Scientist: The target is an archaeal 2,3-bisphosphoglycerate-dependent phosphoglycerate mutase: MVDTIFLVRHAESEANKDRVYAGWSDSKLTALGMQQAESLKKRLGREGIGRVFSSDLERVRNTLGCLDLKCPVEFSSELRERNYGALEGTKWEDDPLRQKHHFDPLIRPPGGESAKDVQLRTWHFFQKKVFMAQEEKVLVVSHHTPLVTFICKFLGMPLNRWRAFRLGNAGLCILINEDGLWRVSLWNSMSALGLQNYGPLLENKK

The starting nanobody, numbered sequentially along its chain: DVQLVESGGGLVQPGGSLRLSCAASESIFRGSNMAWYRQGPGEQRELVAVISSKGVTAYADSVKGRFTISRDNAKNMVYLLMSNLRPEDTAVYYCNRLLAEPWGQGTQVTVSS

The predicted pose of the binder on its target:
Amino acid sequence: MVDTIFLVRHAESEANKDRVYAGWSDSKLTALGMQQAESLKKRLGREGIGRVFSSDLERVRNTLGCLDLKCPVEFSSELRERNYGALEGTKWEDDPLRQKHHFDPLIRPPGGESAKDVQLRTWHFFQKKVFMAQEEKVLVVSHHTPLVTFICKFLGMPLNRWRAFRLGNAGLCILINEDGLWRVSLWNSMSALGLQNYGPLLENKK
Amino acid sequence: DVQLVESGGGLVQPGGSLRLSCAASESIFRGSNMAWYRQGPGEQRELVAVISSKGVTAYADSVKGRFTISRDNAKNMVYLLMSNLRPEDTAVYYCNRLLAEPWGQGTQVTVSS
């Protein structure tokens, strides 16, 4: 039965570098993203991870491919990034409703998802798959919105506070169950990657 | 002793092409993400191109569209095909596992009229 969950946001993609809404659209990893993934490979290499649950989007598959873990992998669309609908492919700075899309957990871009929609599907996946895993140590590789909205629900926090959690590209989080209590042991560790790897999340602060 | 050997450098005119080769021991190569770096005169070493063990590639902005990294897993080889070379590409080129040390001797590429 699982007692340790590693959470990872995919490595830097071209859309992150260019400050473009990617959502469900494909985006390739940058050279920096490949370096981030290599640093994560070294950090995770001795942890004894027995199973991986992964988003099926290309940038996550490619991050995971760089990690080269030898355990079973289950891909799921339930771990995808927020669908940004009509905004996909546009720059953040060109979105006149950026503040609402960024902070209002209930707003849906046309054809897209709210942060609440993402929280619901991500939470259900964790309940039916991740917390039910038989392996002691599992890894979840996903995106910013699924992971930060998941942690809000996991900790019983109001969803409108999800932007209070920073999670950088290739940021590492660890949840540990000790005596029946799940604890956040680590959130958004960037120590293997250096401070410069705080990229797009820091740039969003304006 | 020597586990990485770069070759294929030389003198070339602007707009020309070169193909660099990197021979690695199986112990270095198997399962590794591999990269080409370069270091110009008085400059720091910079990442040029990377290829994962699964064939995923990425490039520095300065070389995108001109350089192509590839690998031959049967021969434990990594290649860098450089096209449309510019004087700014003049450097010693090194091959290694991504983010690893130590470095080989590299291969000199000189782009000059």

Colleague: All structures and effects on binding here are computed predictions, not measurements.

Scientist: Round one pairs S32->L in CDR1 with L99->A in CDR3. What happens?

Colleague: Predicted affinity falls sharply. In the starting design, S32 only grazes the target's K41, while L99 rests against its Q35 and E38 and makes a backbone hydrogen bond to K42. Alanine offers less packing surface, but the variant has no reliable pose, and either edit could be responsible.

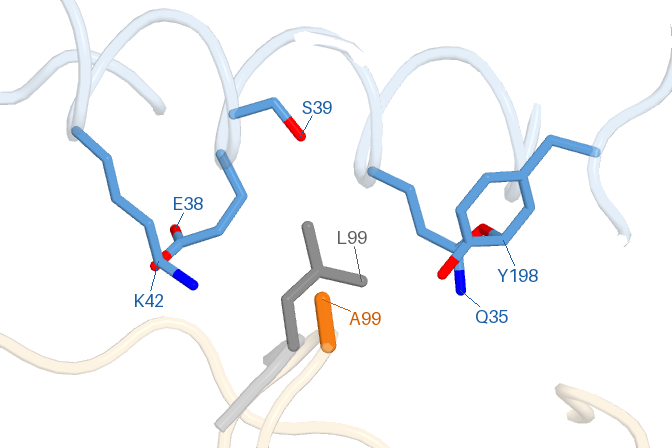
L99->A near the target's Q35, E38, S39 and K42, with the old side chain gray, the new one orange and target residues blue. The close-ups each come from a single predicted structure, whose polar contacts are dashed; the text follows the consensus of the predictions, so the two can differ.

Scientist: What about A58->V in CDR2 with L99->Q?

Colleague: The pair ranks worse. A58 lies against the target's A31, where valine may be too bulky, and glutamine makes position 99 polar. The complex is too uncertain to separate the two effects.

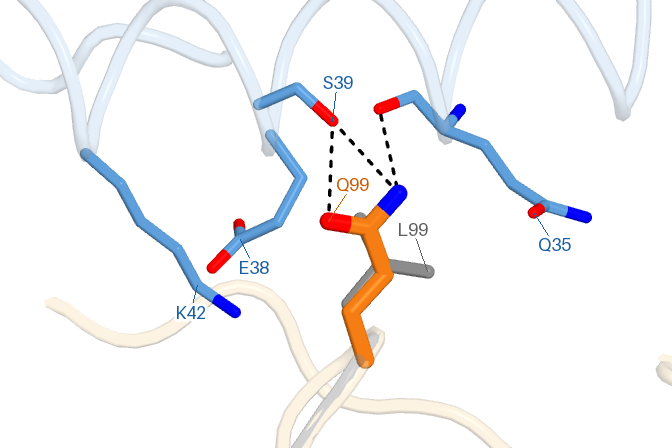
L99->Q with the target's Q35, E38, S39 and K42.

Scientist: And A58->F alone?

Colleague: It is strongly disfavored by the calculation, and no dependable pose emerges. Alanine fits against the target's helix at A31, so I infer there is too little room for a ring.

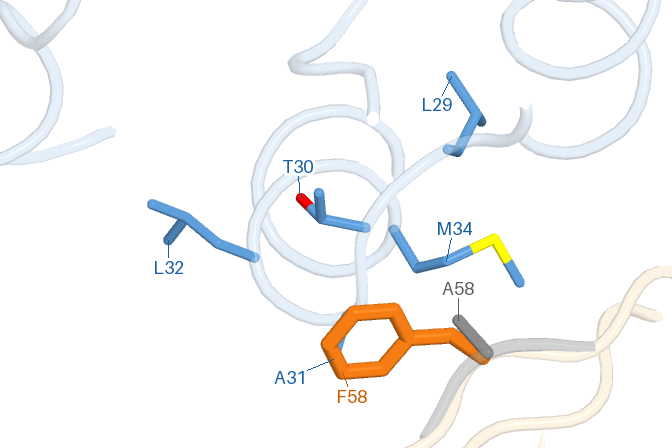
A58->F, overlaid on the earlier pose, with the target's L29, T30, A31 and M34.

Scientist: How does N33->L in CDR1 fare?

Colleague: It is predicted to diminish binding greatly. N33 hydrogen-bonds to the target's E38 and to the backbone of C66. Leucine is similar in size but its side chain can make neither bond, which may be why the binder's placement becomes uncertain.

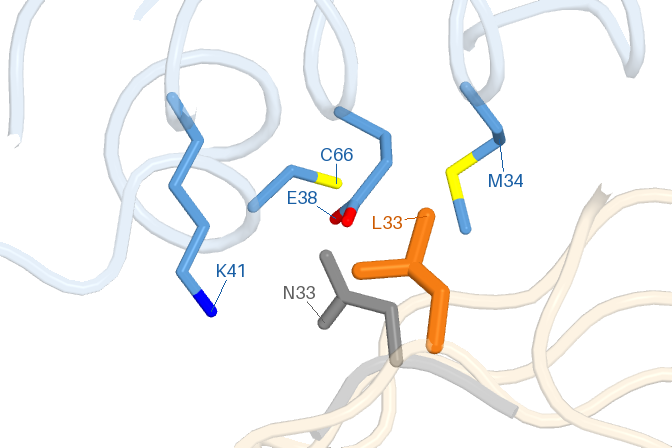
N33->L among the target's M34, E38, K41 and C66.

Scientist: Next is Y59->D in CDR2 with L98->M in CDR3.

Colleague: Together they are predicted to be neutral. Position 59 just brushes the target's A31 as either residue, and methionine covers M34, Q35 and E38 as leucine does. One flexible hydrophobic chain seems able to replace the other. The starting design remains the baseline.

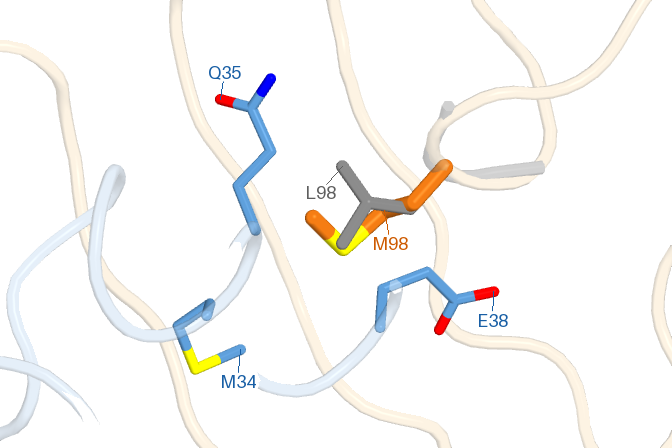
L98->M beside the target's M34, Q35 and E38.

Scientist: What does N33->Y do?

Colleague: It ranks far worse, with no trustworthy pose. Tyrosine can hydrogen-bond, but its hydroxyl sits at the far end of a large ring. Taken with the leucine result, this suggests that bridging the target's E38 and C66 takes a compact polar group.

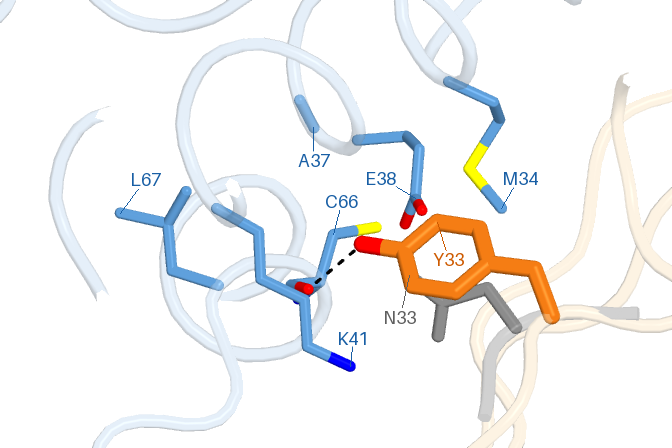
N33->Y near the target's M34, E38, K41 and C66.

Scientist: And L99->T by itself?

Colleague: That is predicted to be highly deleterious, and the binding mode is unresolved. Threonine is shorter than leucine and branches next to the backbone, so it may fail to reach across the target's Q35 and E38.

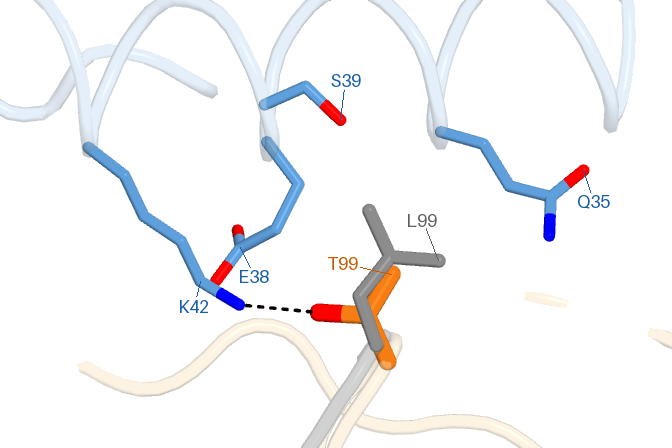
L99->T with the target's Q35, E38, S39 and K42.

Scientist: How about G31->R in CDR1?

Colleague: Predicted affinity rises, and this becomes the baseline. Glycine offers only a backbone hydrogen bond to the target's K41. Arginine keeps that and reaches a target loop, forming a salt bridge with D68, bonding to its backbone and lying against D68 and K70. These gains apparently outweigh the nearby positive charge of K70. The binder's S52 also gains contact with the target's C66.

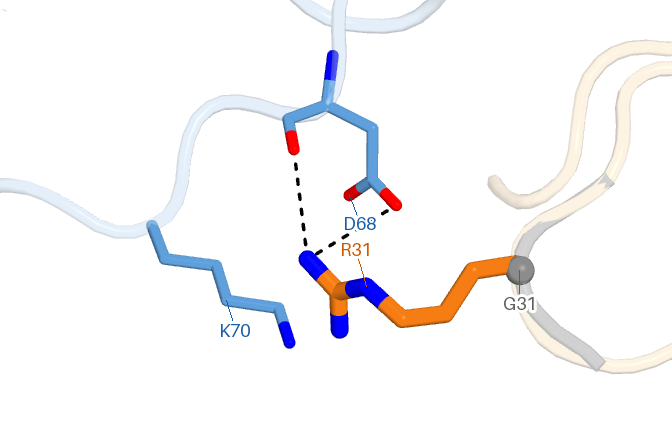
G31->R beside the target's D68 and K70.

Scientist: With R31 in place, what does K54->L in CDR2 do?

Colleague: It is predicted to boost binding and is carried forward. Lysine touches the target's G65 and forms a salt bridge with D68; leucine gives up the bridge but nestles against both. The binder's S52 gains a hydrogen bond to the G65 backbone, and its V56 now meets G65 and C66. With R31 already pairing with D68, a closer fit may be worth more than a second charge.

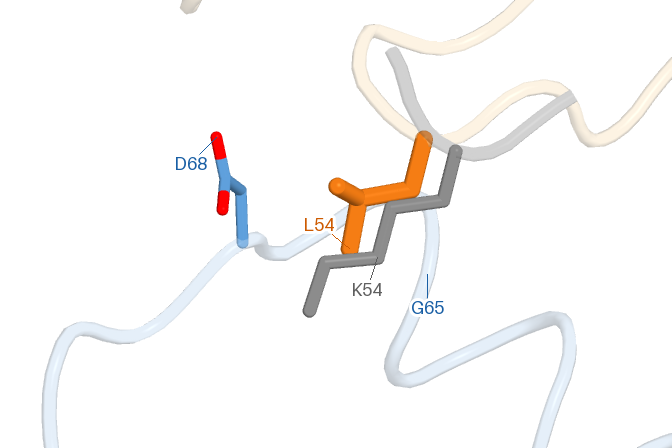
K54->L beside the target's G65 and D68.

Scientist: Then L54->W with L99->F?

Colleague: This variant ranks far below the baseline. The leucines fit against the target's G65 and D68 at one site, and Q35 and E38 at the other. Either ring might crowd its site, but without a credible pose I can't say which.

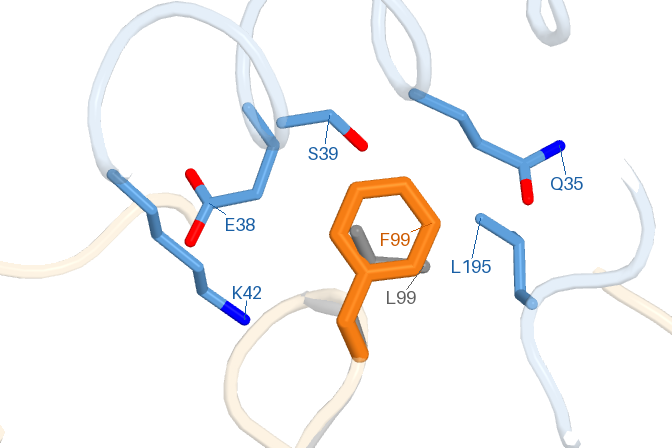
L99->F, overlaid on the earlier pose, with the target's Q35, E38, S39 and K42.

Scientist: What comes of S52->T in CDR2?

Colleague: Predicted affinity drops steeply, and the complex is no longer well defined. S52 bonds to the target's G65 backbone while touching C66. Threonine keeps the hydroxyl, so the extra methyl probably doesn't fit so close to the helix.

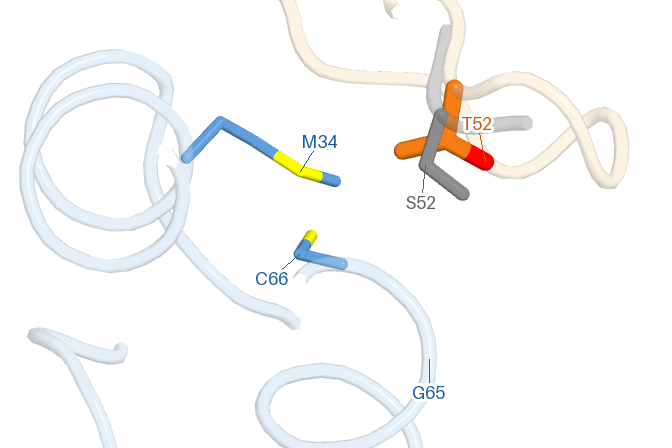
S52->T near the target's M34, G65 and C66.

Scientist: Now T57->W in CDR2 with L99->Q.

Colleague: The combination is favored by the calculation and becomes the baseline. T57 only skims the target's L29 and M34, whereas tryptophan leans on K28 in a target loop. Glutamine retains leucine's contact with E38 and hydrogen-bonds to S39 and the Q35 backbone, which suits this polar stretch of helix. The binder's A58 loses a contact with M34.

Neither edit is tested alone, so neither gets sole credit. L99->Q also appears in round two's lower-ranked pair, with a different partner and baseline, which shows why a pair's result can't be assigned to one member.

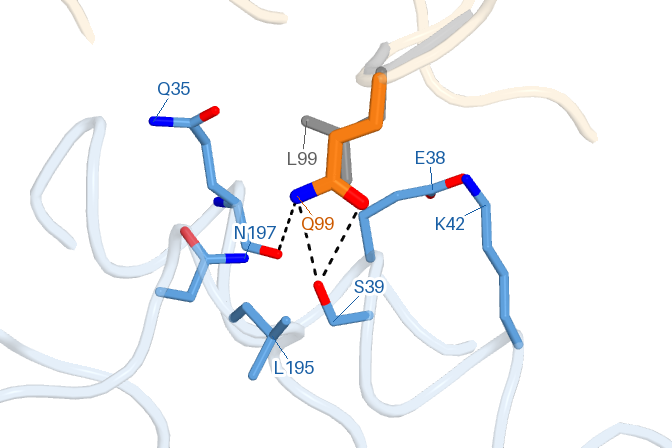
L99->Q with the target's Q35, E38, S39, K42, L195 and N197.

Scientist: What about R31->M?

Colleague: It is predicted to be strongly deleterious. Methionine keeps the backbone bond to the target's K41 but loses every contact with D68 and K70. A long chain alone seems insufficient; arginine's charged, hydrogen-bonding tip is probably what holds that loop.

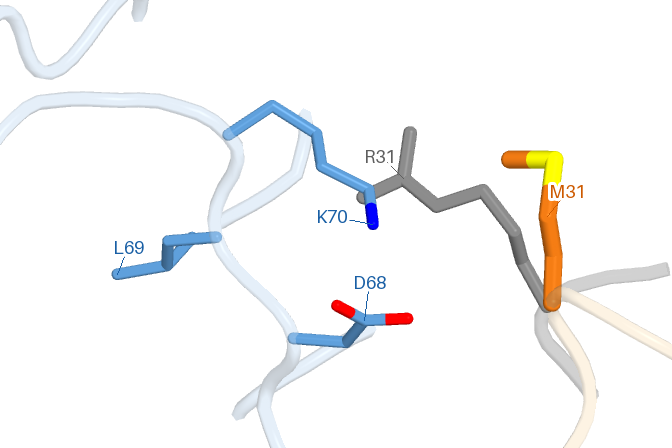
R31->M beside the target's D68, L69 and K70.

Scientist: And V56->S in CDR2?

Colleague: The calculation disfavors it heavily. Valine sits among the target's M34, N62, G65 and C66, and serine trades that packing for a hydrogen bond to N62. The binder's N33 gains packing against C66, but S52 loses its hold on G65 and C66, and S53 its bond to D68. Valine's hydrophobic bulk appears to seat the whole loop.

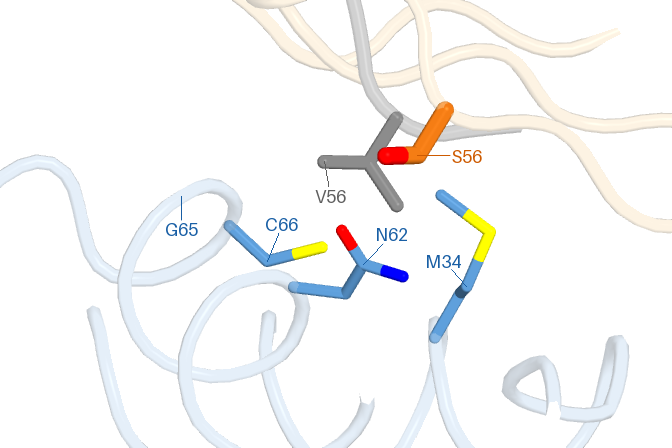
V56->S among the target's M34, N62, G65 and C66.

Scientist: How does S52->F do?

Colleague: It ranks much worse and yields no convincing pose. Phenylalanine removes the hydroxyl that bonds to the target's G65 and adds a ring beside C66. As with threonine, the likely problem is space.

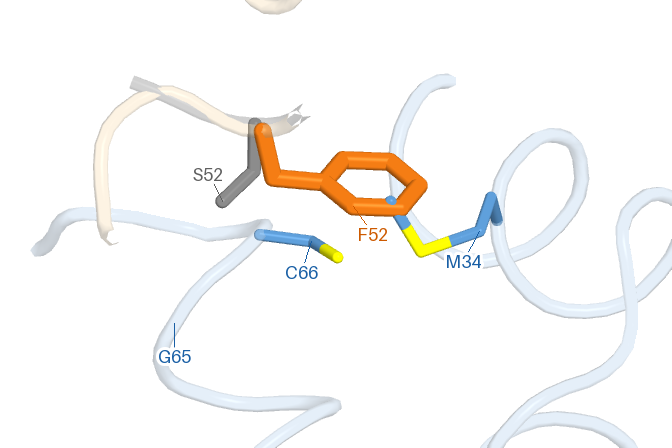
S52->F, overlaid on the earlier pose, with the target's M34, G65 and C66.

Scientist: Which design is best overall?

Colleague: The one carrying G31->R, K54->L, T57->W and L99->Q. It ranks far better than the start and has a confidently predicted interface.

Its sequence: DVQLVESGGGLVQPGGSLRLSCAASESIFRRSNMAWYRQGPGEQRELVAVISSLGVWAYADSVKGRFTISRDNAKNMVYLLMSNLRPEDTAVYYCNRLQAEPWGQGTQVTVSS

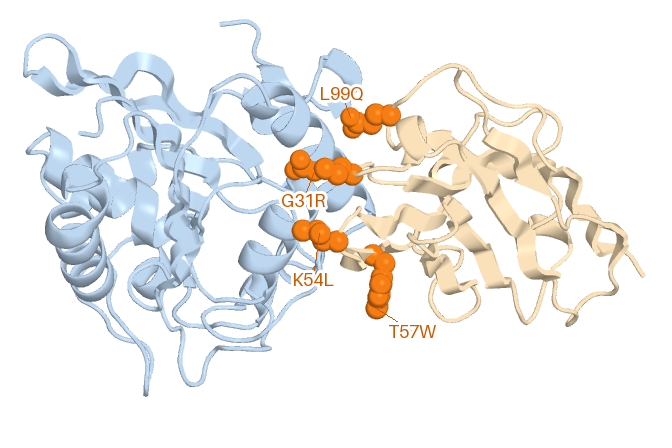
The final complex, with the target pale blue, the binder pale orange and side chains that differ from the start as orange spheres.

Scientist: So what does this target want from a binder?

Colleague: The predictions favor a close fit to its helices around M34 to S39 and N62 to C66, plus a grip on the D68 loop. On the binder, that means arginine at 31 for the target's D68, asparagine at 33 for E38 and C66, a small serine at 52, and hydrophobic packing from L54 and V56.

Position 58 does well as alanine, and 98 appears to accept leucine or methionine. W57 and Q99 are favored as a pair, reaching the target's K28 and its Q35 to S39 stretch. The binder's D61 and K64 form modelled salt bridges with the target's K17 and E14, though no edit tests them.

The calculations argue against added bulk at 52, a ring at 58, leucine or tyrosine at 33, threonine at 99, and giving up the charge at 31 or the hydrophobic packing at 56.